Student: The target is a putative DNA-binding protein from Clostridium thermarum.

Target sequence: MENHVEMSMLMGFYGTLLTEKQQDILSMYYDENLSLAEISEITNTSRQAIHDIIRRCHKQLLEYEEKLKLKENSIRNTEAKHSLLNSIRELKENISDSACREKIEAIEQEILKLL

Starting nanobody, with each chain numbered sequentially: EVQLVESGGGLVQTGGSLRLSCTASGSLSSFILMGWYRQVPGTQYELVAGITGGGYTEYEDSVKGRFTISRDNAKNTLYLQMNSLKPEDTGMYYCAGLKRGARRLSWGQGTQVTVSS

Folding the sequences together gives this model.
Amino acid sequence: MENHVEMSMLMGFYGTLLTEKQQDILSMYYDENLSLAEISEITNTSRQAIHDIIRRCHKQLLEYEEKLKLKENSIRNTEAKHSLLNSIRELKENISDSACREKIEAIEQEILKLL
Amino acid sequence: EVQLVESGGGLVQTGGSLRLSCTASGSLSSFILMGWYRQVPGTQYELVAGITGGGYTEYEDSVKGRFTISRDNAKNTLYLQMNSLKPEDTGMYYCAGLKRGARRLSWGQGTQVTVSS
């Protein structure tokens, strides 16, 4: 179980779907980079139980993202927003008619508000 | 909502260095994860470097050994030190952060990095 950055990210999106104990253990492991021994000592829970919790929750978080795509969609929505804003600004630079520029600016503001 | 602002981009020759900075309008410590994404023109955003609250770092394979992410909570700033820059590193670089339970990432507006041959 590696890629602590990826799992920390999935914890950010999906952590509230786990129990409070599961959230605490996973945060110590993925966010704080504590060892199983350190987590075991802090939680007064056997190393085996800690390992089983991390293993099970690791699979659950991956399944949540596979099915729900909250992380992927968040990134793609931002990409779309930035692409639209760039296109609108380029169009505005190539248009001198003031009425057209005002309409373009209104569209730009709608994109900023919606996204 | 927390505002993220990048700086430090610019034009640099191959082999050169740049240091990107990202400051937050709120406390940087409120993010469980921060990172730098980039977009090479015509491509999707890709994570270049990430850092967890506990300081664990991860890098995309093509930048390992050349880029270093760091965080200074006292200065409320995230950094990306970019060394040995290549034309392939040209793109728009975005600072991003994730708070626990958030439905989406917080993003900066981006800073352009252009590496000339």
């Amino acid at each position: 179980m590696e890629n602590h950055v990826e799992m920390s990210m999935l914890m950010g999106f999906y952590g509230t779907l786990l129990t409070e104990k599961q959230q605490d253990i996973l945060s110590m492991y993925y966010d704080e980079n504590l060892s199983l021994a350190e987590i075991s000592e802090i939680t007064n829970t056997s190393r085996q139980a800690i390992h089983d919790i991390i293993r099970r929750c690791h699979k659950q978080l991956l399944e949540y993202e596979e099915k729900l795509k909250l992380k992927e969609n968040s990134i793609r929505n931002t990409e779309a927003k930035h692409s639209l804003l760039n296109s609108i600004r380029e169009l505005k630079e190539n248009i001198s008619d003031s009425a057209c520029r005002e309409k373009i600016e209104a569209i730009e503001q709608e994109i900023l508000k919606l996204l | 909502e927390v505002q993220l602002v990048e700086s430090g981009g610019g034009l640099v020759q191959t082999g050169g260095s740049l240091r990107l900075s990202c400051t937050a309008s709120g406390s940087l410590s409120s993010f469980i994860l921060m990172g730098w994404y980039r977009q090479v023109p015509g491509t999707q955003y890709e994570l270049v470097a990430g850092i967890t609250g506990g300081g664990y770092t991860e890098y995309e394979d093509s930048v390992k050994g050349r880029f270093t992410i760091s965080r200074d909570n006292a200065k409320n700033t995230l950094y990306l030190q970019m060394n040995s820059l290549k034309p392939e590193d040209t793109g728009m670089y975005y600072c991003a952060g994730l708070k626990r339970g958030a439905r989406r990432l917080s993003w900066g507006q981006g800073t352009q990095v252009t590496v000339s041959s």

Tutor: Every structure and every effect on binding discussed here is a computed prediction, not a measurement.

Student: Say we engineer G50T/L105G into the binder. Gain, loss, or no real change in binding?

Tutor: A large predicted loss. In the starting design, which remains our reference, binder Leu105 rests against target Ile75 and hydrogen-bonds through its backbone to target Ser74, while binder Gly50 grazes target Val5. The variant has no reliable pose. Glycine may remove useful nonpolar surface, or threonine may crowd the interface.

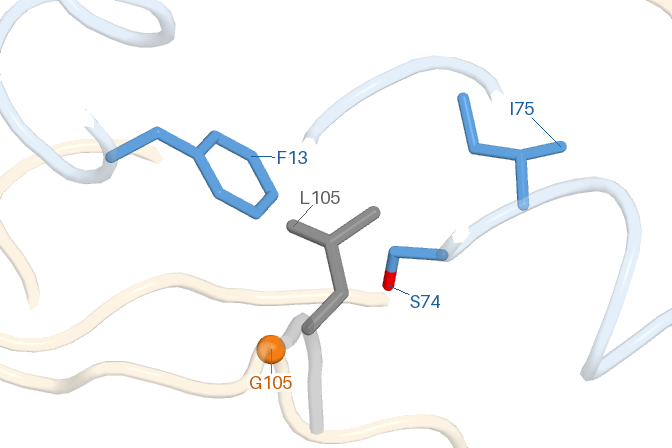
L105G laid onto the reference pose, with the old side chain gray, the new orange, and target Phe13, Ser74 and Ile75 blue. Here and below, any dashes link polar atoms that lie close in one sampled model; the text goes by what most predictions agree on, which may be fewer bonds.

Student: Tell me if G54N/A102H/R103K compromises binding.

Tutor: Yes, predicted binding is compromised. Binder Asn54 trades glycine's backbone-to-backbone bond with target Asp31 for side-chain bonds to the backbone of Asp31 and Glu32. Binder Lys103 reaches target Phe13 and Thr16, and binder His102 stays peripheral. However, binder Gly101 and Leu105 lose their backbone bonds, which may outweigh the additions.

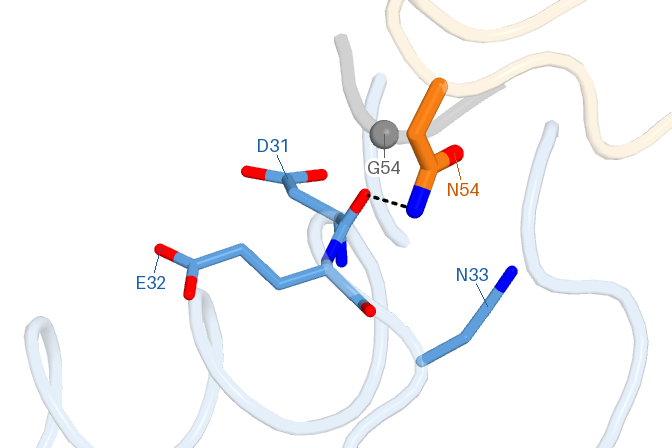
G54N beside target Asp31, Glu32 and Asn33.

Student: Does I32L/L33A confer improved recognition of the target?

Tutor: Yes, modelled recognition improves, and this becomes the reference. In CDR1, Leu32 gains a backbone hydrogen bond to target Ser8, while the smaller Ala33 keeps target Met9 and releases Val5. Less bulk may let the loop settle against that helix, though the two replacements aren't separated.

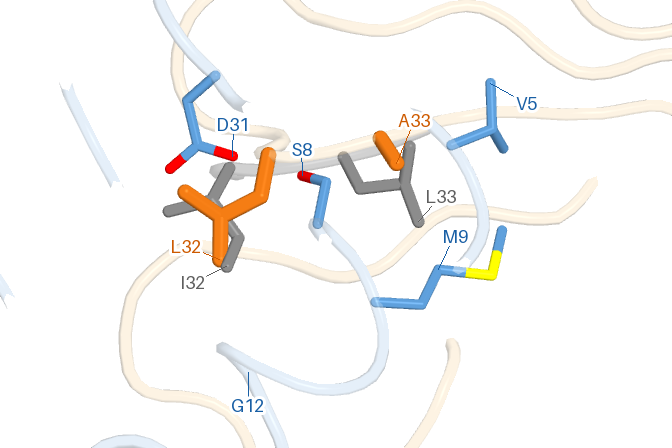
I32L/L33A with target Val5, Ser8, Met9, Gly12 and Asp31.

Student: Say we introduce I51V/R100K. Gain, loss, or no real change?

Tutor: No real change is predicted, so the reference stands. Binder position 51 skims target Val5 either way. Binder Arg100 only brushes target Ser27 and Asp31 in this reference, so lysine's lack of a stable contact probably costs little.

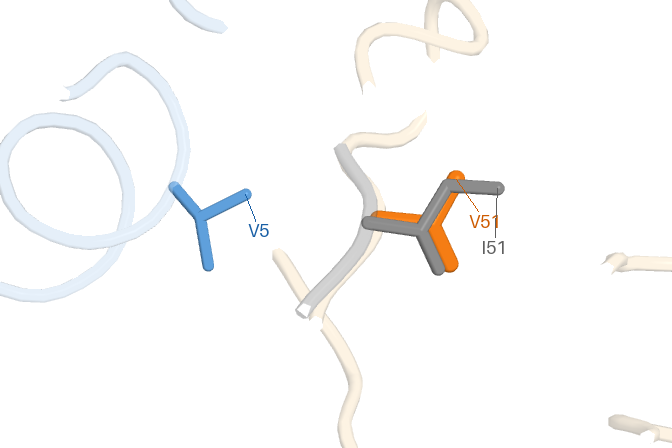
I51V near target Val5.

Student: Tell me if T52L/G54R/Y56R compromises binding.

Tutor: Yes, computed binding weakens. Binder Leu52 still lies against target His4 and Val5, and binder Arg54 and Arg56 form salt bridges with target Glu32 and Glu2, respectively. But the backbone bonds from binder Gly54 to target Asp31 and from binder Leu32 to target Ser8 disappear. Complementary charge apparently doesn't make up for that close fit.

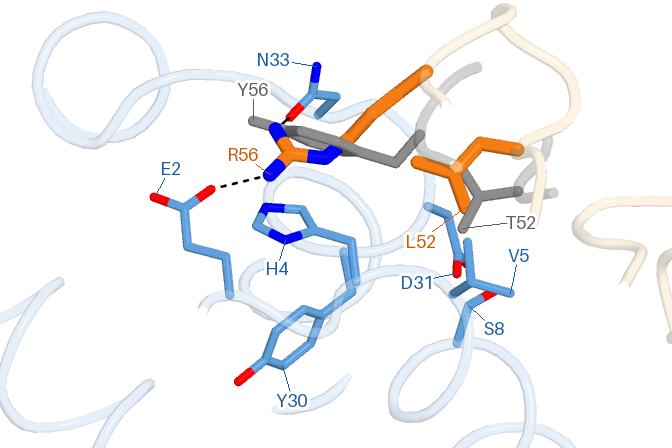
T52L/Y56R among target Glu2, His4, Val5, Asp31 and Asn33.

Student: Does L32I/G50R/E58A improve recognition?

Tutor: No, predicted recognition worsens sharply, leaving no dependable pose. In the reference, binder Leu32 bonds to target Ser8, and binder Gly50 and Glu58 both lie by target Val5. A long, charged arginine may fit poorly beside that valine, but any of the replacements could contribute.

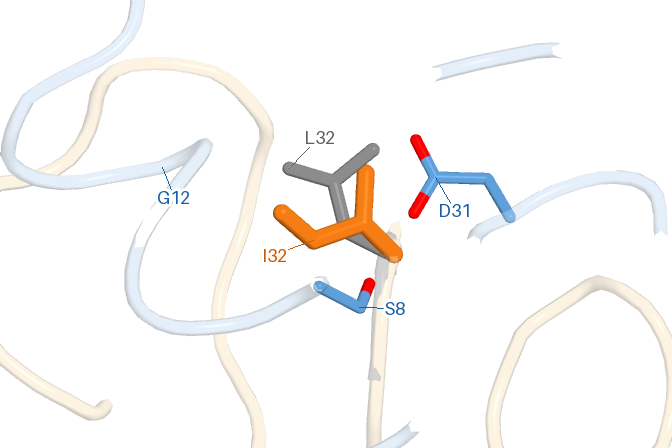
L32I laid onto the reference pose, with target Ser8, Gly12 and Asp31.

Student: Suppose we make G55H/Y56F/L105R. Gain, loss, or no real change?

Tutor: A large computed loss, with the binder's placement uncertain. Histidine adds bulk at binder position 55, which had no lasting contact, and phenylalanine removes the hydroxyl from a ring lying against target His4 and Asn33. Arginine puts charge where leucine met nonpolar target Ile75, a plausible but unproven cause.

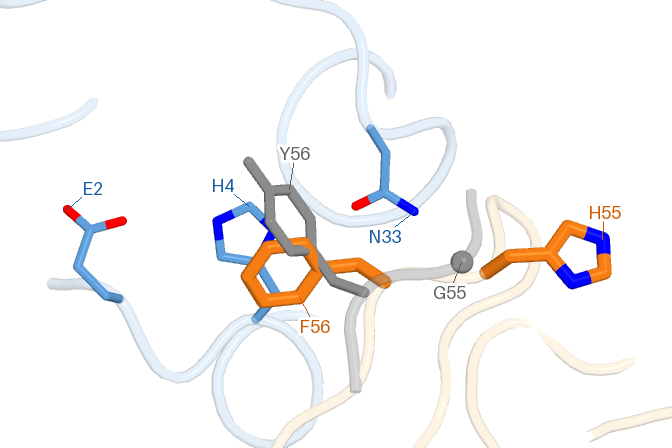
G55H/Y56F with target Glu2, His4 and Asn33.

Student: Tell me whether A33E/E58F compromises binding.

Tutor: Yes, severely in the prediction, and no trustworthy pose emerges. Binder Ala33 had touched target Met9, and binder Glu58 target Val5. Burying glutamate against methionine could be costly, although the bulky phenylalanine may also matter.

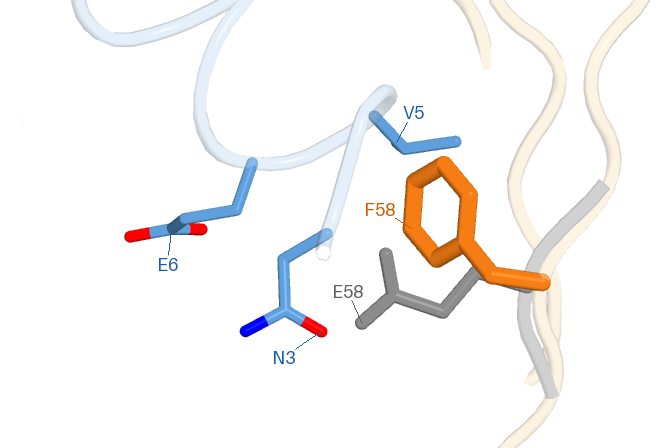
E58F laid onto the reference pose, with target Asn3, Val5 and Glu6.

Student: Does A102Y confer improved recognition?

Tutor: Yes, predicted recognition improves, making this the reference. Its own contacts don't explain why: tyrosine, like alanine, hardly reaches target Gly12. Over in CDR2, Gly53 gains a backbone bond with target Asp31, and binder Thr52 and Tyr56 bond to target Asn33, though the bond to target Ser8 is lost. The benefit may be indirect.

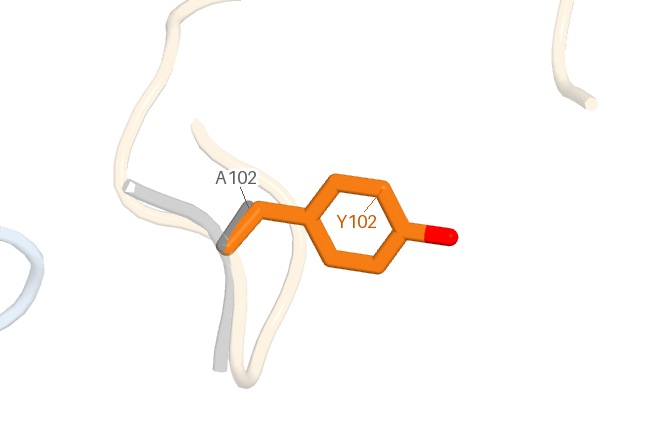
A102Y, with no target residue close enough to draw.

Student: Say we engineer in L32T/G53M/Y56S. Gain, loss, or no real change?

Tutor: A predicted gain, and all three pass into the reference. Binder Thr32 recovers the backbone bond to target Ser8. Binder Met53 keeps glycine's backbone bond and adds a side chain against target Asp31 and Glu32. Binder Ser56 still touches target His4 and offers its hydroxyl to Asn33. Adding surface while preserving backbone bonds may be what helps, but the credit belongs to the set.

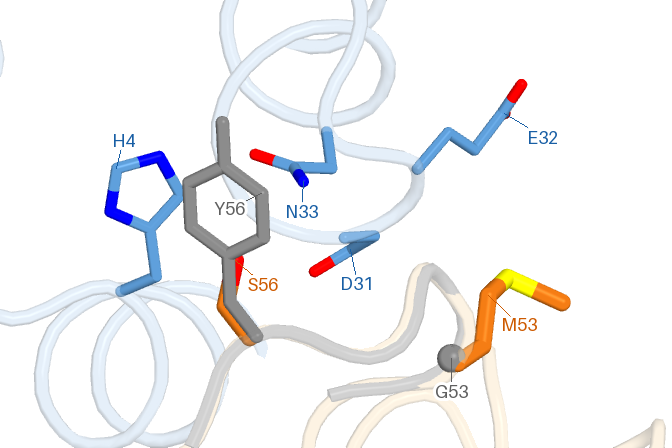
G53M/Y56S with target His4, Asp31, Glu32 and Asn33.

Student: Tell me if G54D/S56G/L105Y compromises binding.

Tutor: Yes, modelled binding falls steeply, and the binder shifts. Its Asp54 bonds to target Asn33 instead of Asp31, and its Gly56 loses serine's contacts. Binder Tyr105 meets target Phe13 and Ser74 instead of Ile75. Repulsion between the new aspartate and acidic target Asp31 and Glu32 could contribute.

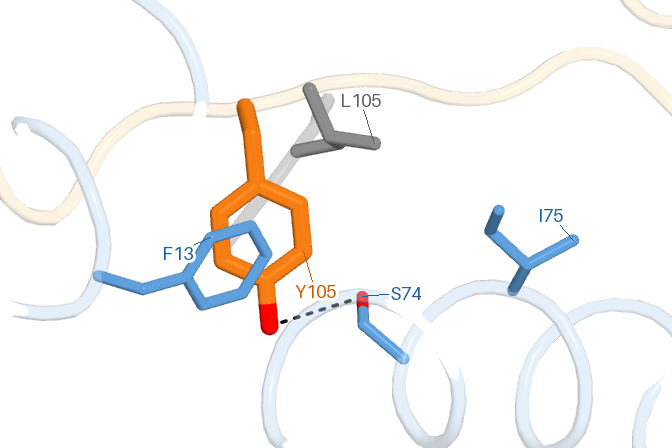
L105Y with target Phe13, Ser74 and Ile75.

Student: Does Y102H improve recognition of the target?

Tutor: No; predicted recognition is essentially unaffected, and tyrosine stays. Either ring only skims target Gly12. Binder Glu58 loses its bond to the backbone of target Glu6, suggesting that bond is dispensable.

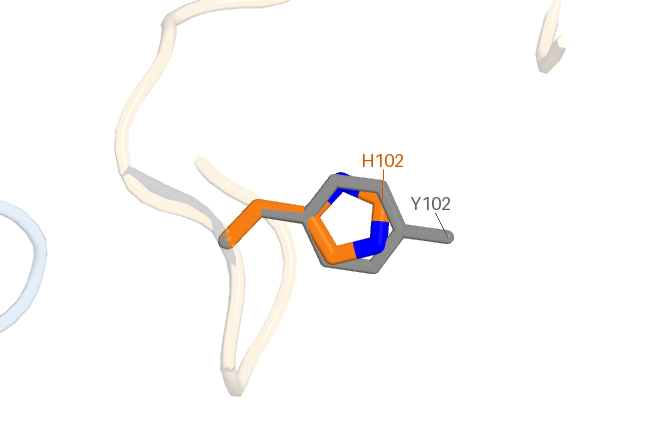
Y102H, with no target residue near enough to show.

Student: Say we introduce E58I. Gain, loss, or no real change?

Tutor: No real change in expected binding, so glutamate stays. Binder Ile58 still leans on target Val5 but cannot make the side-chain bond to Glu6, while binder Thr32 adds a bond to target Ser8. Covering the valine may matter more here than carrying a charge.

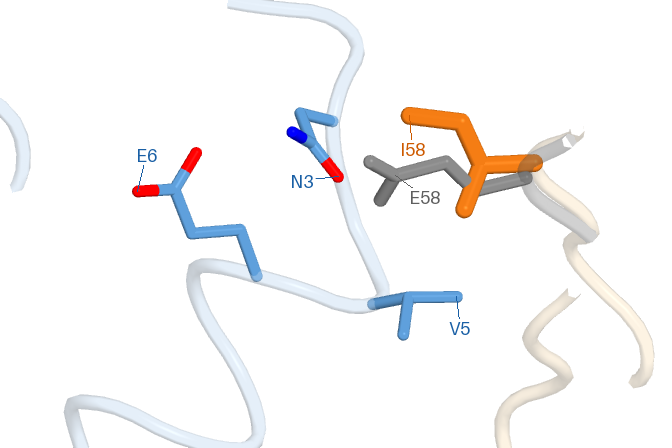
E58I beside target Asn3, Val5 and Glu6.

Student: Tell me if L98V/R103I/R104L compromises binding.

Tutor: No, predicted binding is intact, though no better, and the reference holds. Binder Val98 keeps target Met9 and adds Gly12. Binder Ile103 comes closer than arginine did, meeting target Phe13 and forming a backbone bond with Gly12, while binder Leu104 remains marginal. Binder Ala33 loses target Met9, so gains and losses may cancel.

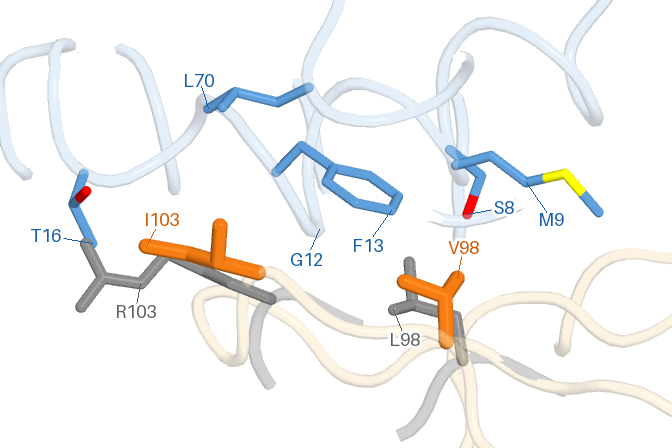
L98V/R103I with target Met9, Gly12, Phe13 and Thr16.

Student: Does L105N confer improved recognition?

Tutor: No, computed recognition worsens. Binder Asn105 has no stable contact where leucine met target Ile75, and binder Trp107 loses that isoleucine too. This lone replacement suggests that leucine holds together a nonpolar cluster, consistent with the losses in designs carrying glycine, arginine or tyrosine there.

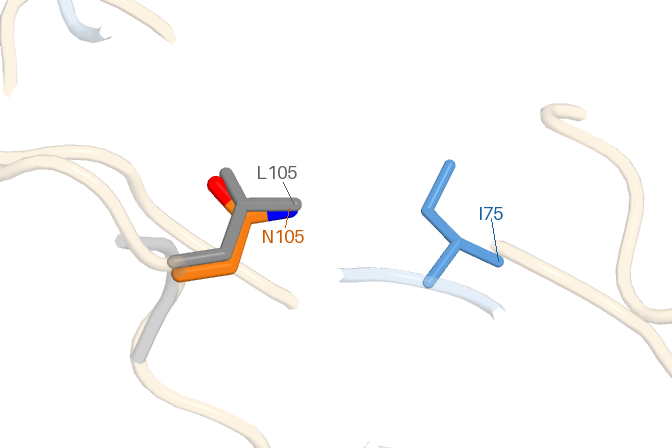
L105N beside target Ile75.

Student: Suppose we make M53K/T57E. Gain, loss, or no real change?

Tutor: No real change is predicted, and neither is kept. Binder Lys53 preserves the backbone bond with target Asp31 and forms a salt bridge with Glu32, but loses methionine's packing against Asp31. Binder position 57 still only grazes target Val5. The cost of stripping water from the charges may offset their attraction.

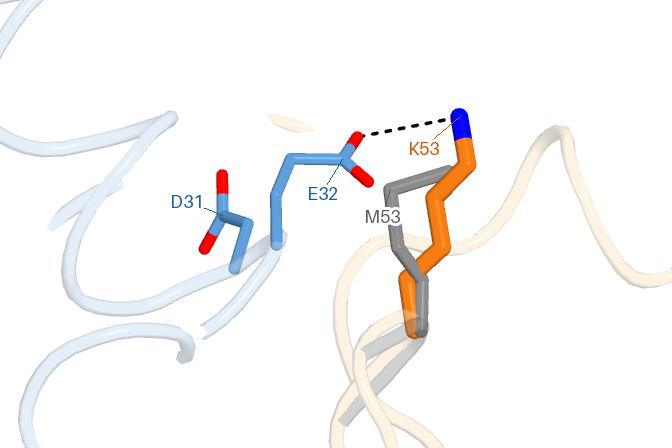
M53K with target Asp31 and Glu32.

Student: Tell me whether G50S/T52S/Y102I compromises binding.

Tutor: Yes, expected binding drops. Binder Ser50 now presses on target Val5, but binder Ser52 gives up threonine's close fit against target His4, Val5 and Asp31. Binder Ile102 remains at the edge, near target Gly12. Threonine's missing methyl group is a reasonable suspect, though it isn't tested alone.

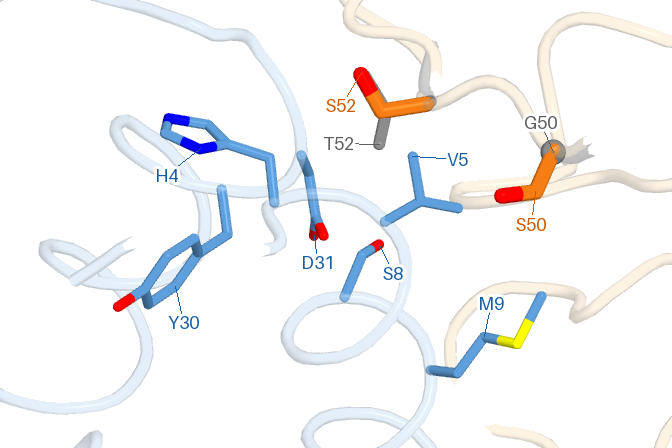
G50S/T52S among target His4, Val5, Tyr30 and Asp31.

Student: Does T52S/G54N/E58I improve recognition?

Tutor: No, predicted recognition is far worse, with no credible pose to inspect. E58I alone is tolerated, so suspicion falls on disturbing binder Thr52 and Gly54, which both engage target Asp31 in the reference, or on the combination.

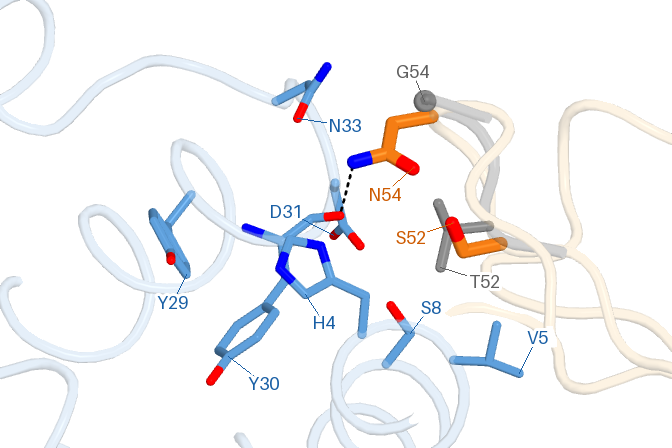
T52S/G54N with target His4, Val5, Asp31 and Asn33.

Student: Which design is best overall?

Tutor: The one carrying I32T/L33A/G53M/Y56S/A102Y relative to the start. Its predicted binding is far better, and its interface is modelled with confidence.

Its sequence: EVQLVESGGGLVQTGGSLRLSCTASGSLSSFTAMGWYRQVPGTQYELVAGITMGGSTEYEDSVKGRFTISRDNAKNTLYLQMNSLKPEDTGMYYCAGLKRGYRRLSWGQGTQVTVSS

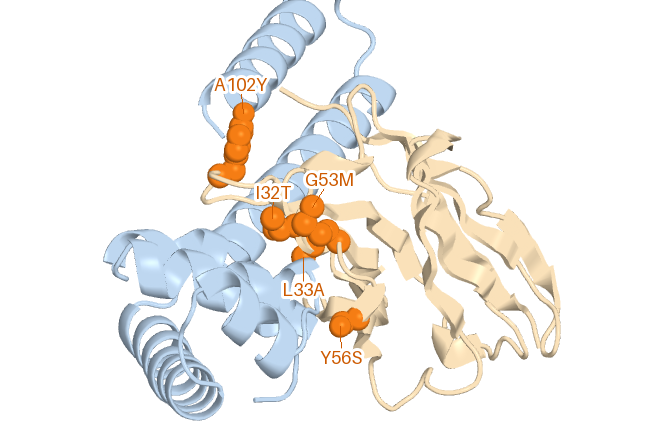
The whole final complex, with the target pale blue, the binder pale orange, and side chains that differ from the start as orange spheres.

Student: What does this target want from a binder?

Tutor: The predictions favor a CDR2 whose backbone, at positions 53 and 54, hydrogen-bonds to the backbone of target Asp31. Binder position 53 accepts a long methionine or lysine, with Thr52 against target His4 and Val5, and binder Ser56 bonding to target Asn33. Binder position 58 can cover target Val5 with glutamate or isoleucine.

Along that same target helix, they favor binder Thr32 at target Ser8, and the binder's small Ala33 and aliphatic residue 98 at target Met9. Tyrosine or histidine suits binder position 102, for reasons the contacts leave unclear. Target Ile75 draws a nonpolar cluster of binder Leu105 and framework Tyr37, Tyr45 and Trp107, while the framework also hydrogen-bonds to target Thr78, Glu79 and His82.

The predictions argue most directly against a polar replacement for binder Leu105. They also disfavor enlarging binder Gly50 or Gly54 and replacing Thr52, although that evidence comes entirely from combined replacements. Salt bridges to the target's acidic residues bring no predicted gain in these designs, so avoid trading backbone hydrogen bonds or snug packing for them.